The binder, a nanobody, covers a patch of Blumeria hordei thioredoxin made of loops and neighbouring helices, where an exposed tryptophan lies among aliphatic and acidic side chains. All structures here are computed, and every effect on binding is a judgement from a model's assessment of the interface, not a measurement.

Target: MVIHTITSLDGYRELVRNHERVVVQFTADWCGPCKTIAPKLQELSEEFKNIHFTSANVDHSLDLCAEFNIKSIPSFIAVKNGNKNGHIVGGSYSSLRQIIEDLARP

Starting binder: QVQLQESGGGLVQAGGSLRLSCAVSGITGIPDGRYWYRQAPGKQRELVAIIKRDGRTTYADSAKGRFTISRDNTKNTVYLQMDNLKPEDTAVYYCNAARSRKLYWGQGTQVTVSS

This is the structural model for those sequences.
């Protein structure tokens, strides 16, 4: 499994301490567009192996949602060296790919 | 414009009960989820209970057997019945709602349980 689950702000902080490049998807089981983009995120996780791909279920991670001011899902945060590197709202594959390509650059 | 209004917090002695309410306005239909979270001083905000659109409920271990989430869809209101309260239940309690992929947070209501 290439997409890892995070459930808390402490869990997020541990991840970014240990991984140079992290993507966090904010999602929920009741979110149709989240389900639509999920196969594409899986494909990206296999293509960009220098990036740690993660998923946060908002039903159980509202503290993390509050930290990043997430007001709708799906949303994606790119983090490089512990710092926010990109942020998209919505399920646009082209936008998602762009922030991941930017994150992957040296 | 969507608004959430918590009420029912206050000071109660250990072993007592409180009923929290959270009305939402500005949405139509049944939300995808209604939530109660709480945050004690110096701690992370934690899930207490969820009631989903279909009426199924989920409780944190700390709440099971003592707290009951319920709702009145005609008033767009969610409730948290808290029984056998303990000092460790002291926290700000937040209600939340999810509707059409959007997430809405309440402002919180203080619950203080004295020994």
């Amino acid at each position: 499994m290439v997409i890892h689950t995070i459930t808390s702000l402490d869990g997020y902080r541990e991840l970014v301490r240990n991984h140079e490049r992290v993507v966090v998807q904010f999602t929920a089981d009741w979110c149709g567009p989240c389900k639509t983009i999920a196969p594409k995120l899986q494909e990206l996780s296999e293509e960009f192996k220098n990036i740690h791909f993660t998923s946060a279920n908002v039903d159980h991670s509202l503290d993390l949602c509050a930290e990043f001011n997430i007001k709708s899902i799906p949303s994606f945060i790119a983090v490089k060296n512990g710092n926010k590197n990109g942020h998209i709202v919505g399920g646009s594959y082209s936008s998602l790919r762009q922030i991941i390509e930017d994150l992957a650059r040296p | 414009q969507v608004q959430l209004q918590e009420s029912g917090g206050g000071l109660v002695q250990a072993g007592g009960s409180l009923r929290l309410s959270c009305a939402v306005s500005g949405i139509t239909g049944i939300p995808d989820g209604r939530y109660w979270y709480r945050q004690a001083p110096g701690k992370q905000r934690e899930l207490v209970a969820i009631i989903k659109r279909d009426g199924r409920t989920t409780y944190a271990d700390s709440a099971k057997g003592r707290f009951t989430i319920s709702r009145d869809n005609t008033k767009n209101t969610v409730y948290l019945q808290m029984d056998n309260l303990k000092p460790e239940d002291t926290a700000v309690y937040y209600c939340n709602a999810a509707r059409s992929r959007k997430l809405y947070w309440g402002q919180g209501t203080q619950v203080t349980v004295s020994s």

Residues are numbered sequentially along each chain, not by an antibody scheme. CDR1, CDR2 and CDR3 are the binder's variable loops. Each candidate is built on and compared with the working design, the best so far.

Is any binding benefit predicted from Y35->S in CDR1 with K102->N in CDR3?

Result: None; the pair is a predicted liability and is dropped. Binder Y35 lies against target D59 and hydrogen-bonds to it, while binder K102 only grazes target K71 and S72. The candidate cannot be placed reliably. Serine is probably too short to replace tyrosine, though the two effects are not separated.

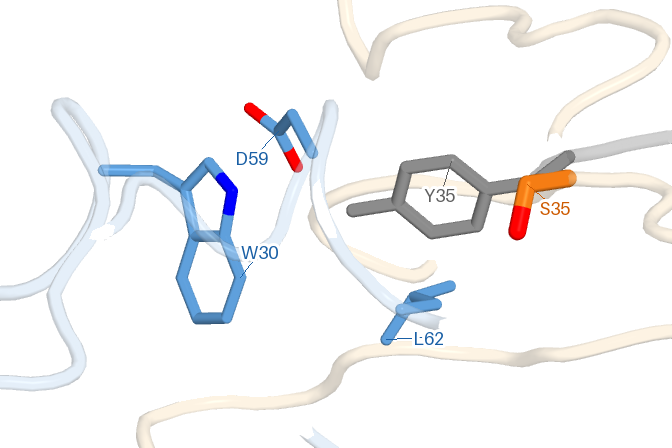
Y35->S beside target W30, D59 and L62, with the old side chain gray, the new one orange and target residues blue. Here and below, any dashes link polar atoms that lie close in one sampled model; only those that persist from model to model count as bonds in the text.

Is a colleague right to expect poorer binding from A98->S with L103->A, both in CDR3?

Result: Yes, predicted binding is far poorer. Binder A98 rests on target W30. Binder L103 contacts target W30, V58 and K71, sharing a backbone hydrogen bond with the last. No dependable pose remains, plausibly because alanine removes much of leucine's nonpolar surface.

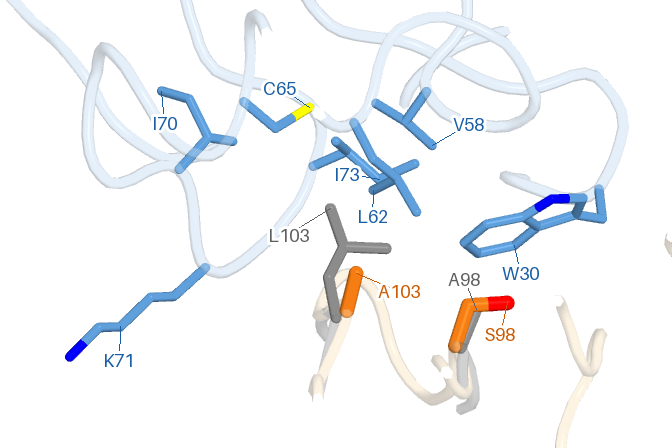
L103->A and A98->S laid onto the earlier pose, with target W30, V58 and K71.

Would you expect R101->K with L103->R, both in CDR3, to make a better or a worse binder?

Result: A far worse one, by prediction. Binder R101 lies against target C31, P33 and I73, and its backbone hydrogen-bonds to that of I73. The new contacts are uncertain. Lysine preserves the charge at 101, whereas arginine at 103 would bring charge into largely nonpolar surroundings, a possible cost.

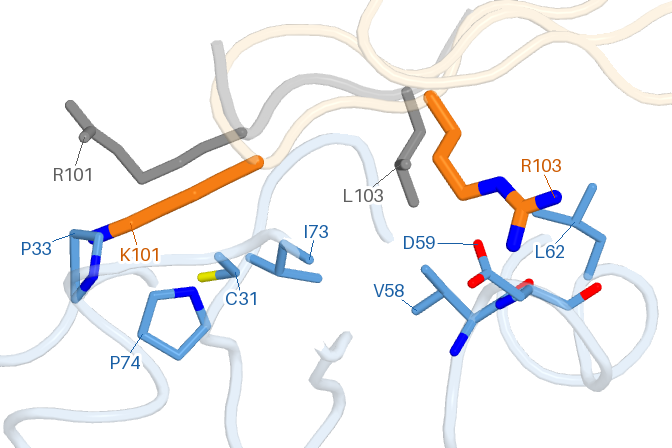
L103->R and R101->K laid onto the earlier pose, with target P33, V58 and I73.

Suppose D32->H in CDR1 and N96->V in CDR3 are introduced. What happens to binding?

Result: Little change is predicted, so the working design stays. Binder position 32 still meets target W30, and binder position 96 still meets target L62. Both contacts seem to tolerate different chemistry.

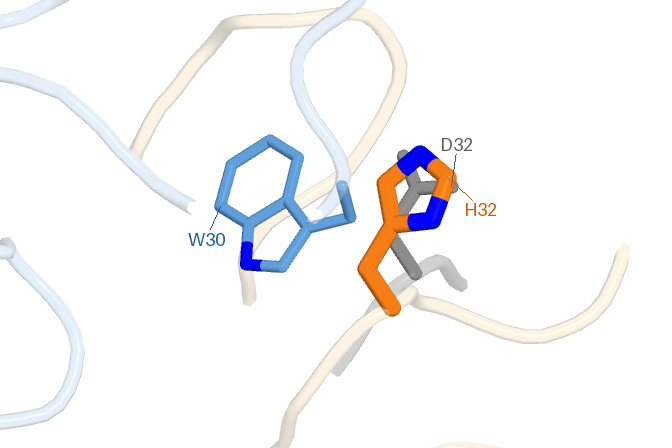
D32->H beside target W30.

Does G33->A in CDR1 with R101->N leave predicted affinity unchanged?

Result: No, predicted affinity rises, and both mutations are carried forward. Binder A33 brushes target W30 and D59, where glycine has no steady contact. Binder N101 keeps target P33, I73 and the backbone bond but loses target C31, and binder L103 stops packing against target K71. Arginine's length and charge appear dispensable, but these contacts do not explain the gain.

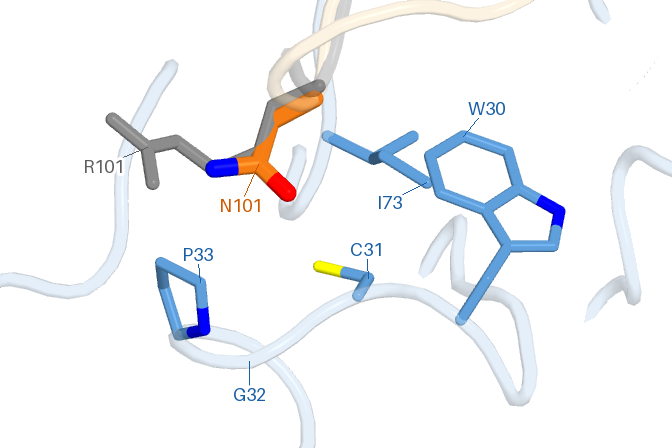
R101->N beside target C31, P33 and I73.

Is K52->Y in CDR2 expected to bind less well than the working design?

Result: No, it is predicted to bind better and is kept. Binder K52's salt bridge to target D59 gives way to a tyrosine hydrogen bond, with added packing against target W30. The ring may help by covering nonpolar surface while still offering a polar partner. The gain comes despite binder Y35 losing contact with target L62, and binder framework residue Y37 losing hydrogen bonds to the backbone of target S61 and L62.

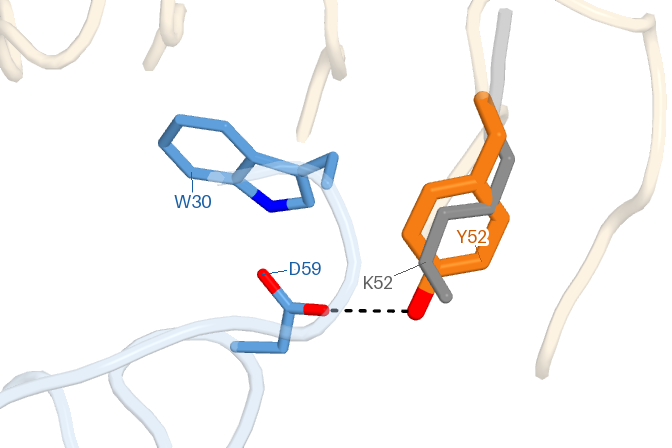
K52->Y beside target W30 and D59.

Does Y35->E bring any binding benefit?

Result: None; it is a large predicted liability, with no trustworthy pose. Binder Y35 packs against target D59 and hydrogen-bonds to it. Glutamate removes the ring and would set one negative charge beside another, probably causing repulsion.

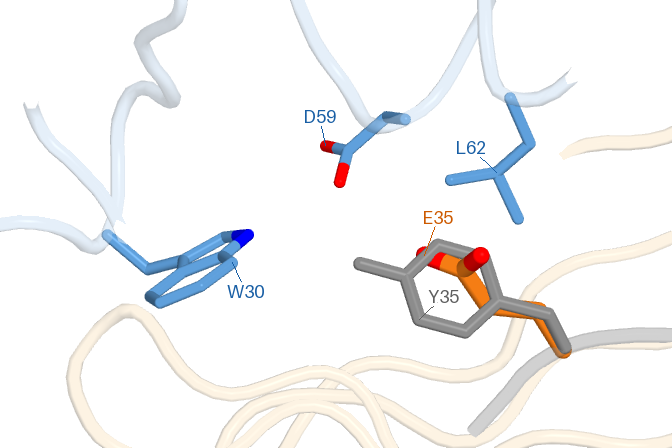
Y35->E laid onto the earlier pose, with target W30, D59 and L62.

A colleague thinks R99->K with K102->I, both in CDR3, weakens binding. Is that so?

Result: No, predicted binding is comparable, and the pair is not adopted. Binder position 99 makes no lasting contact as either residue. Binder I102 skims target K71 and S72 just as lysine does, so neither side chain seems to contribute much.

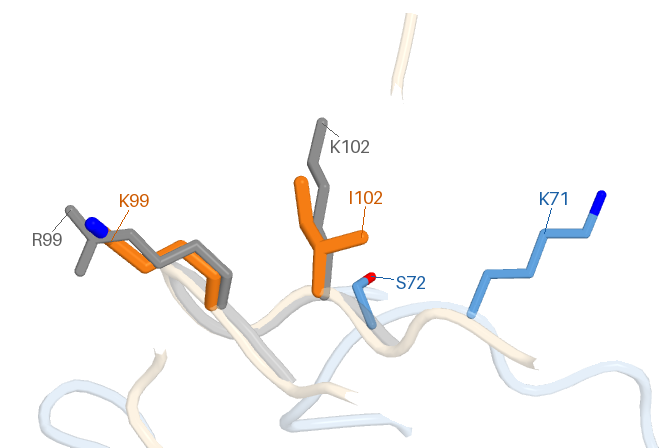
K102->I and R99->K, with target K71 and S72.

Does T58->E in CDR2 with R99->K make the binder better or worse?

Result: Better, by prediction, and both join the working design. Binder T58 has no steady contact, whereas the longer glutamate reaches target H60 with a hydrogen bond. Binder K99 still has no regular partner. The new bond is a plausible explanation, although T58->E is not tested alone.

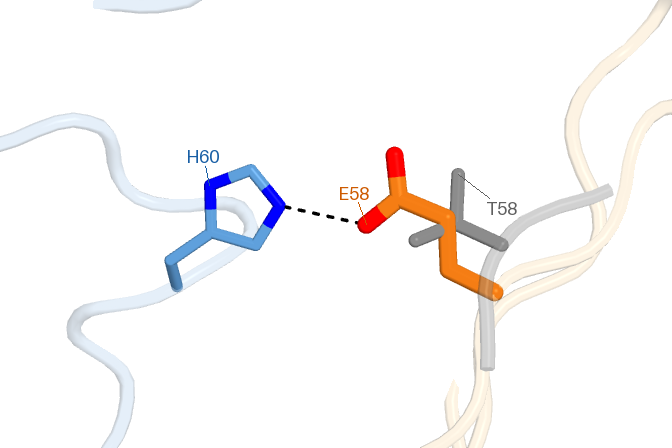
T58->E beside target H60.

Suppose the binder receives I50->R in CDR2 and N101->Y. How does binding respond?

Result: It is predicted to weaken greatly, leaving no reliable pose. Binder I50 rests against target D59, while binder N101 touches target P33 and bonds to the backbone of target I73. Both replacements are bulkier and may crowd the interface, even though arginine could in principle pair with aspartate.

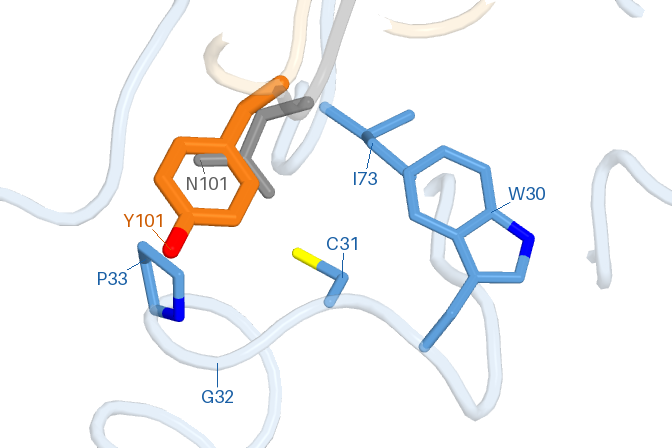
N101->Y beside target W30, P33 and I73.

Does K102->I alone leave affinity intact?

Result: Yes, predicted affinity is intact, and the working design stays. Either side chain only grazes target K71 and S72, so the added hydrophobic surface probably finds little to cover.

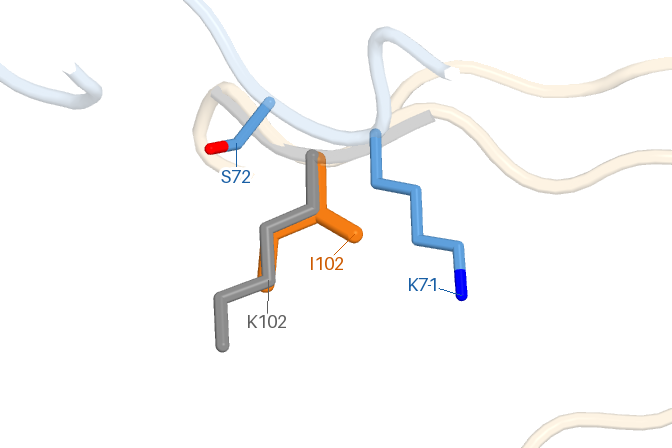
K102->I beside target K71 and S72.

Would a candidate with Y35->D and L103->P bind less well than the working design?

Result: Yes, far less well in the prediction, and its placement is uncertain. Aspartate would face target D59 with a like charge, without tyrosine's packing on D59 and target L62. Proline lacks an amide hydrogen and constrains the chain, which could disrupt binder L103's backbone bond to target K71. Either mutation might be responsible.

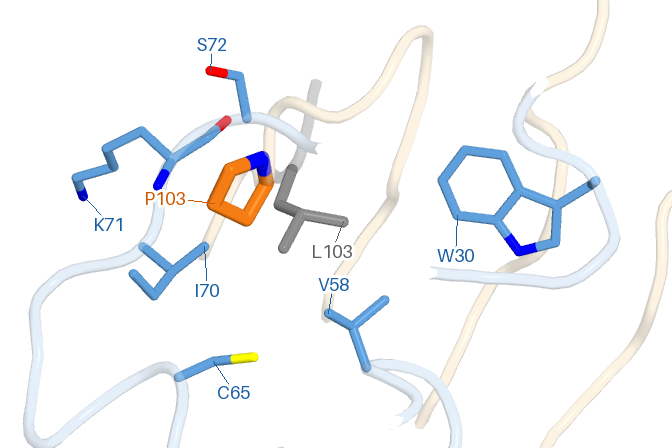
L103->P laid onto the earlier pose, with target W30, V58 and K71.

Is it true, as a colleague suspects, that K102->D with L103->V binds more poorly?

Result: Yes, computed binding is much poorer, with no credible pose. Valine is nonpolar but shorter than leucine, and may not fill the space among target W30, V58 and K71. Reversing the charge at binder position 102, near target K71 and S72, could also contribute.

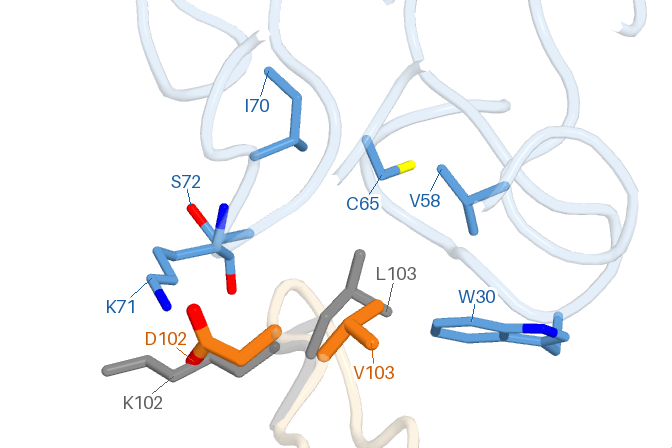
L103->V and K102->D laid onto the earlier pose, with target V58, K71 and S72.

How would you judge D32->N with N101->D: better or worse?

Result: Neither; predicted binding stays comparable, and the pair is set aside. Binder N32 still rests on target W30. Binder D101 loses target P33 but retains the backbone bond to target I73, while binder Y37 regains its bonds to target S61 and L62. These changes may offset each other.

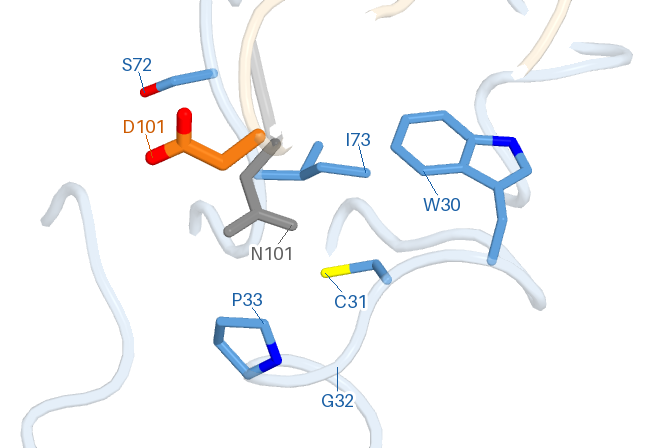
N101->D beside target P33 and I73.

If Y35->D and I50->Q are introduced together, what becomes of binding?

Result: It is expected to weaken sharply. Binder Y35 and I50 both lie against target D59, and the candidate has no well-defined pose. Replacing that packing with an acid and a polar amide probably suits the aspartate poorly, consistent with Y35->E.

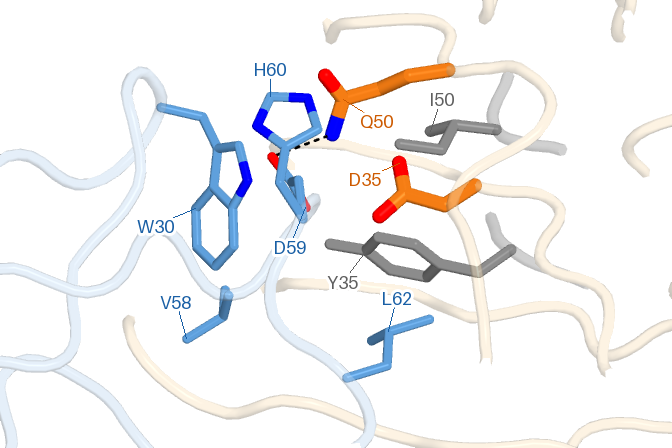
Y35->D and I50->Q beside target D59, H60 and L62.

Is affinity preserved with A98->S alone?

Result: Yes, predicted affinity holds, and the working design keeps alanine. Serine still fits against target W30. Binder Y37 gains bonds to target S61 and L62, and binder L103 reaches target C65, while binder Y52 loses its bond to target D59. This points to L103->A as the cause of the earlier paired loss, although the surrounding design has since changed.

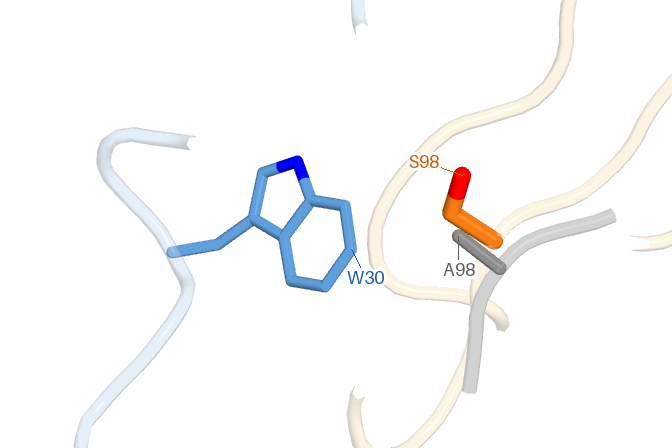
A98->S beside target W30.

Would A33->G with R34->M, both in CDR1, bind less well than the working design?

Result: No, it is predicted to bind better, and both are kept, restoring the original glycine. Binder A33's faint touch on target W30 disappears, and neither new residue contacts the target steadily. Binder Y37 gains bonds to the backbone of target S61 and L62, binder L103 trades target W30 for C65, and binder Y52 loses its bond to target D59. Similar shifts accompany A98->S without benefit, so the contacts leave this gain unexplained; an effect on loop shape is possible.

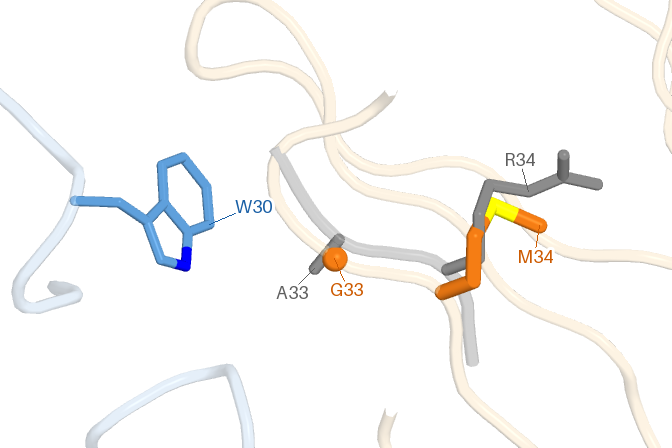
A33->G and R34->M, with target W30.

Is there any binding benefit from L103->F?

Result: None; the predicted loss is large. Binder L103 sits among target V58, C65, I70 and K71. Phenylalanine keeps V58, K71 and the backbone bond, but exchanges C65 and I70 for target W30, L62, S72 and I73. Meanwhile binder Y37 loses bonds to the backbone of target D59 and S61, and binder N101 loses target P33. The larger ring may push these other contacts out of place.

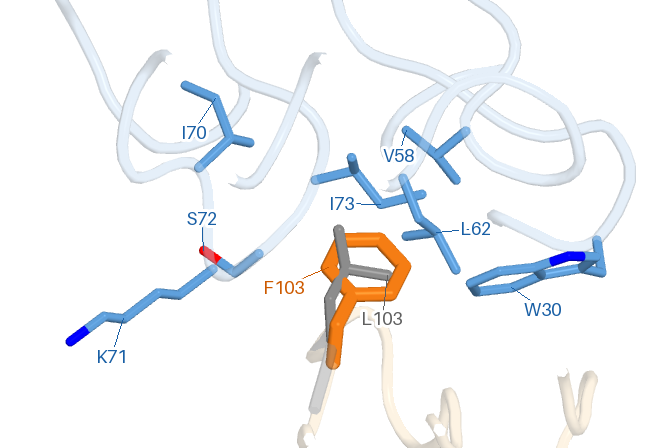
L103->F beside target W30, V58, L62 and I73.

The best design overall carries R34->M, K52->Y, T58->E, R99->K and R101->N. It is predicted to bind far better than the start, with a confidently modelled interface.

Final binder: QVQLQESGGGLVQAGGSLRLSCAVSGITGIPDGMYWYRQAPGKQRELVAIIYRDGRTEYADSAKGRFTISRDNTKNTVYLQMDNLKPEDTAVYYCNAAKSNKLYWGQGTQVTVSS

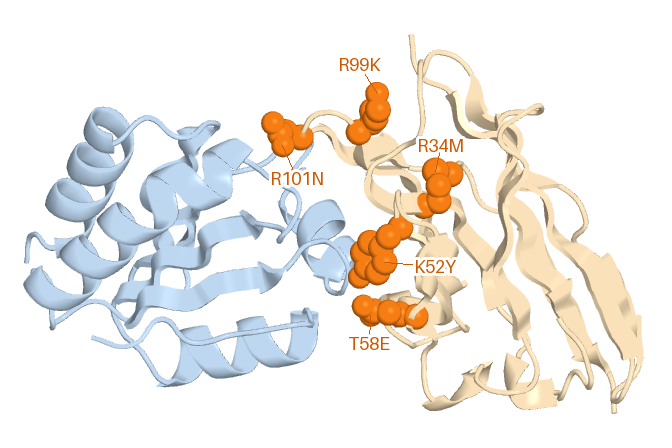
The final complex, with the target pale blue, the binder pale orange and side chains that differ from the start as orange spheres.

For this target, the predictions favor leucine at binder position 103, fitted among target V58, C65 and I70 and backbone-bonded to target K71. Every candidate with a smaller, larger or charged residue there fares far worse, though only phenylalanine is tested alone. They also favor uncharged packing around target D59 from binder Y35, I50 and Y52, with hydrogen bonds from binder Y35 to that aspartate and from binder Y37 to the nearby target backbone. Glutamate at binder position 58 appears to suit target H60.

At binder position 101, a compact polar residue is enough to keep the backbone bond to target I73. Binder D32 and A98 cover target W30, binder N96 meets target L62, and binder framework residue W105, never varied, covers target C65 and A66. Binder positions 32, 96, 98, 99 and 102 tolerate at least some substitution. The predictions argue against an acid at binder position 35, against replacing binder L103, and against enlarging binder positions 50 and 101 together.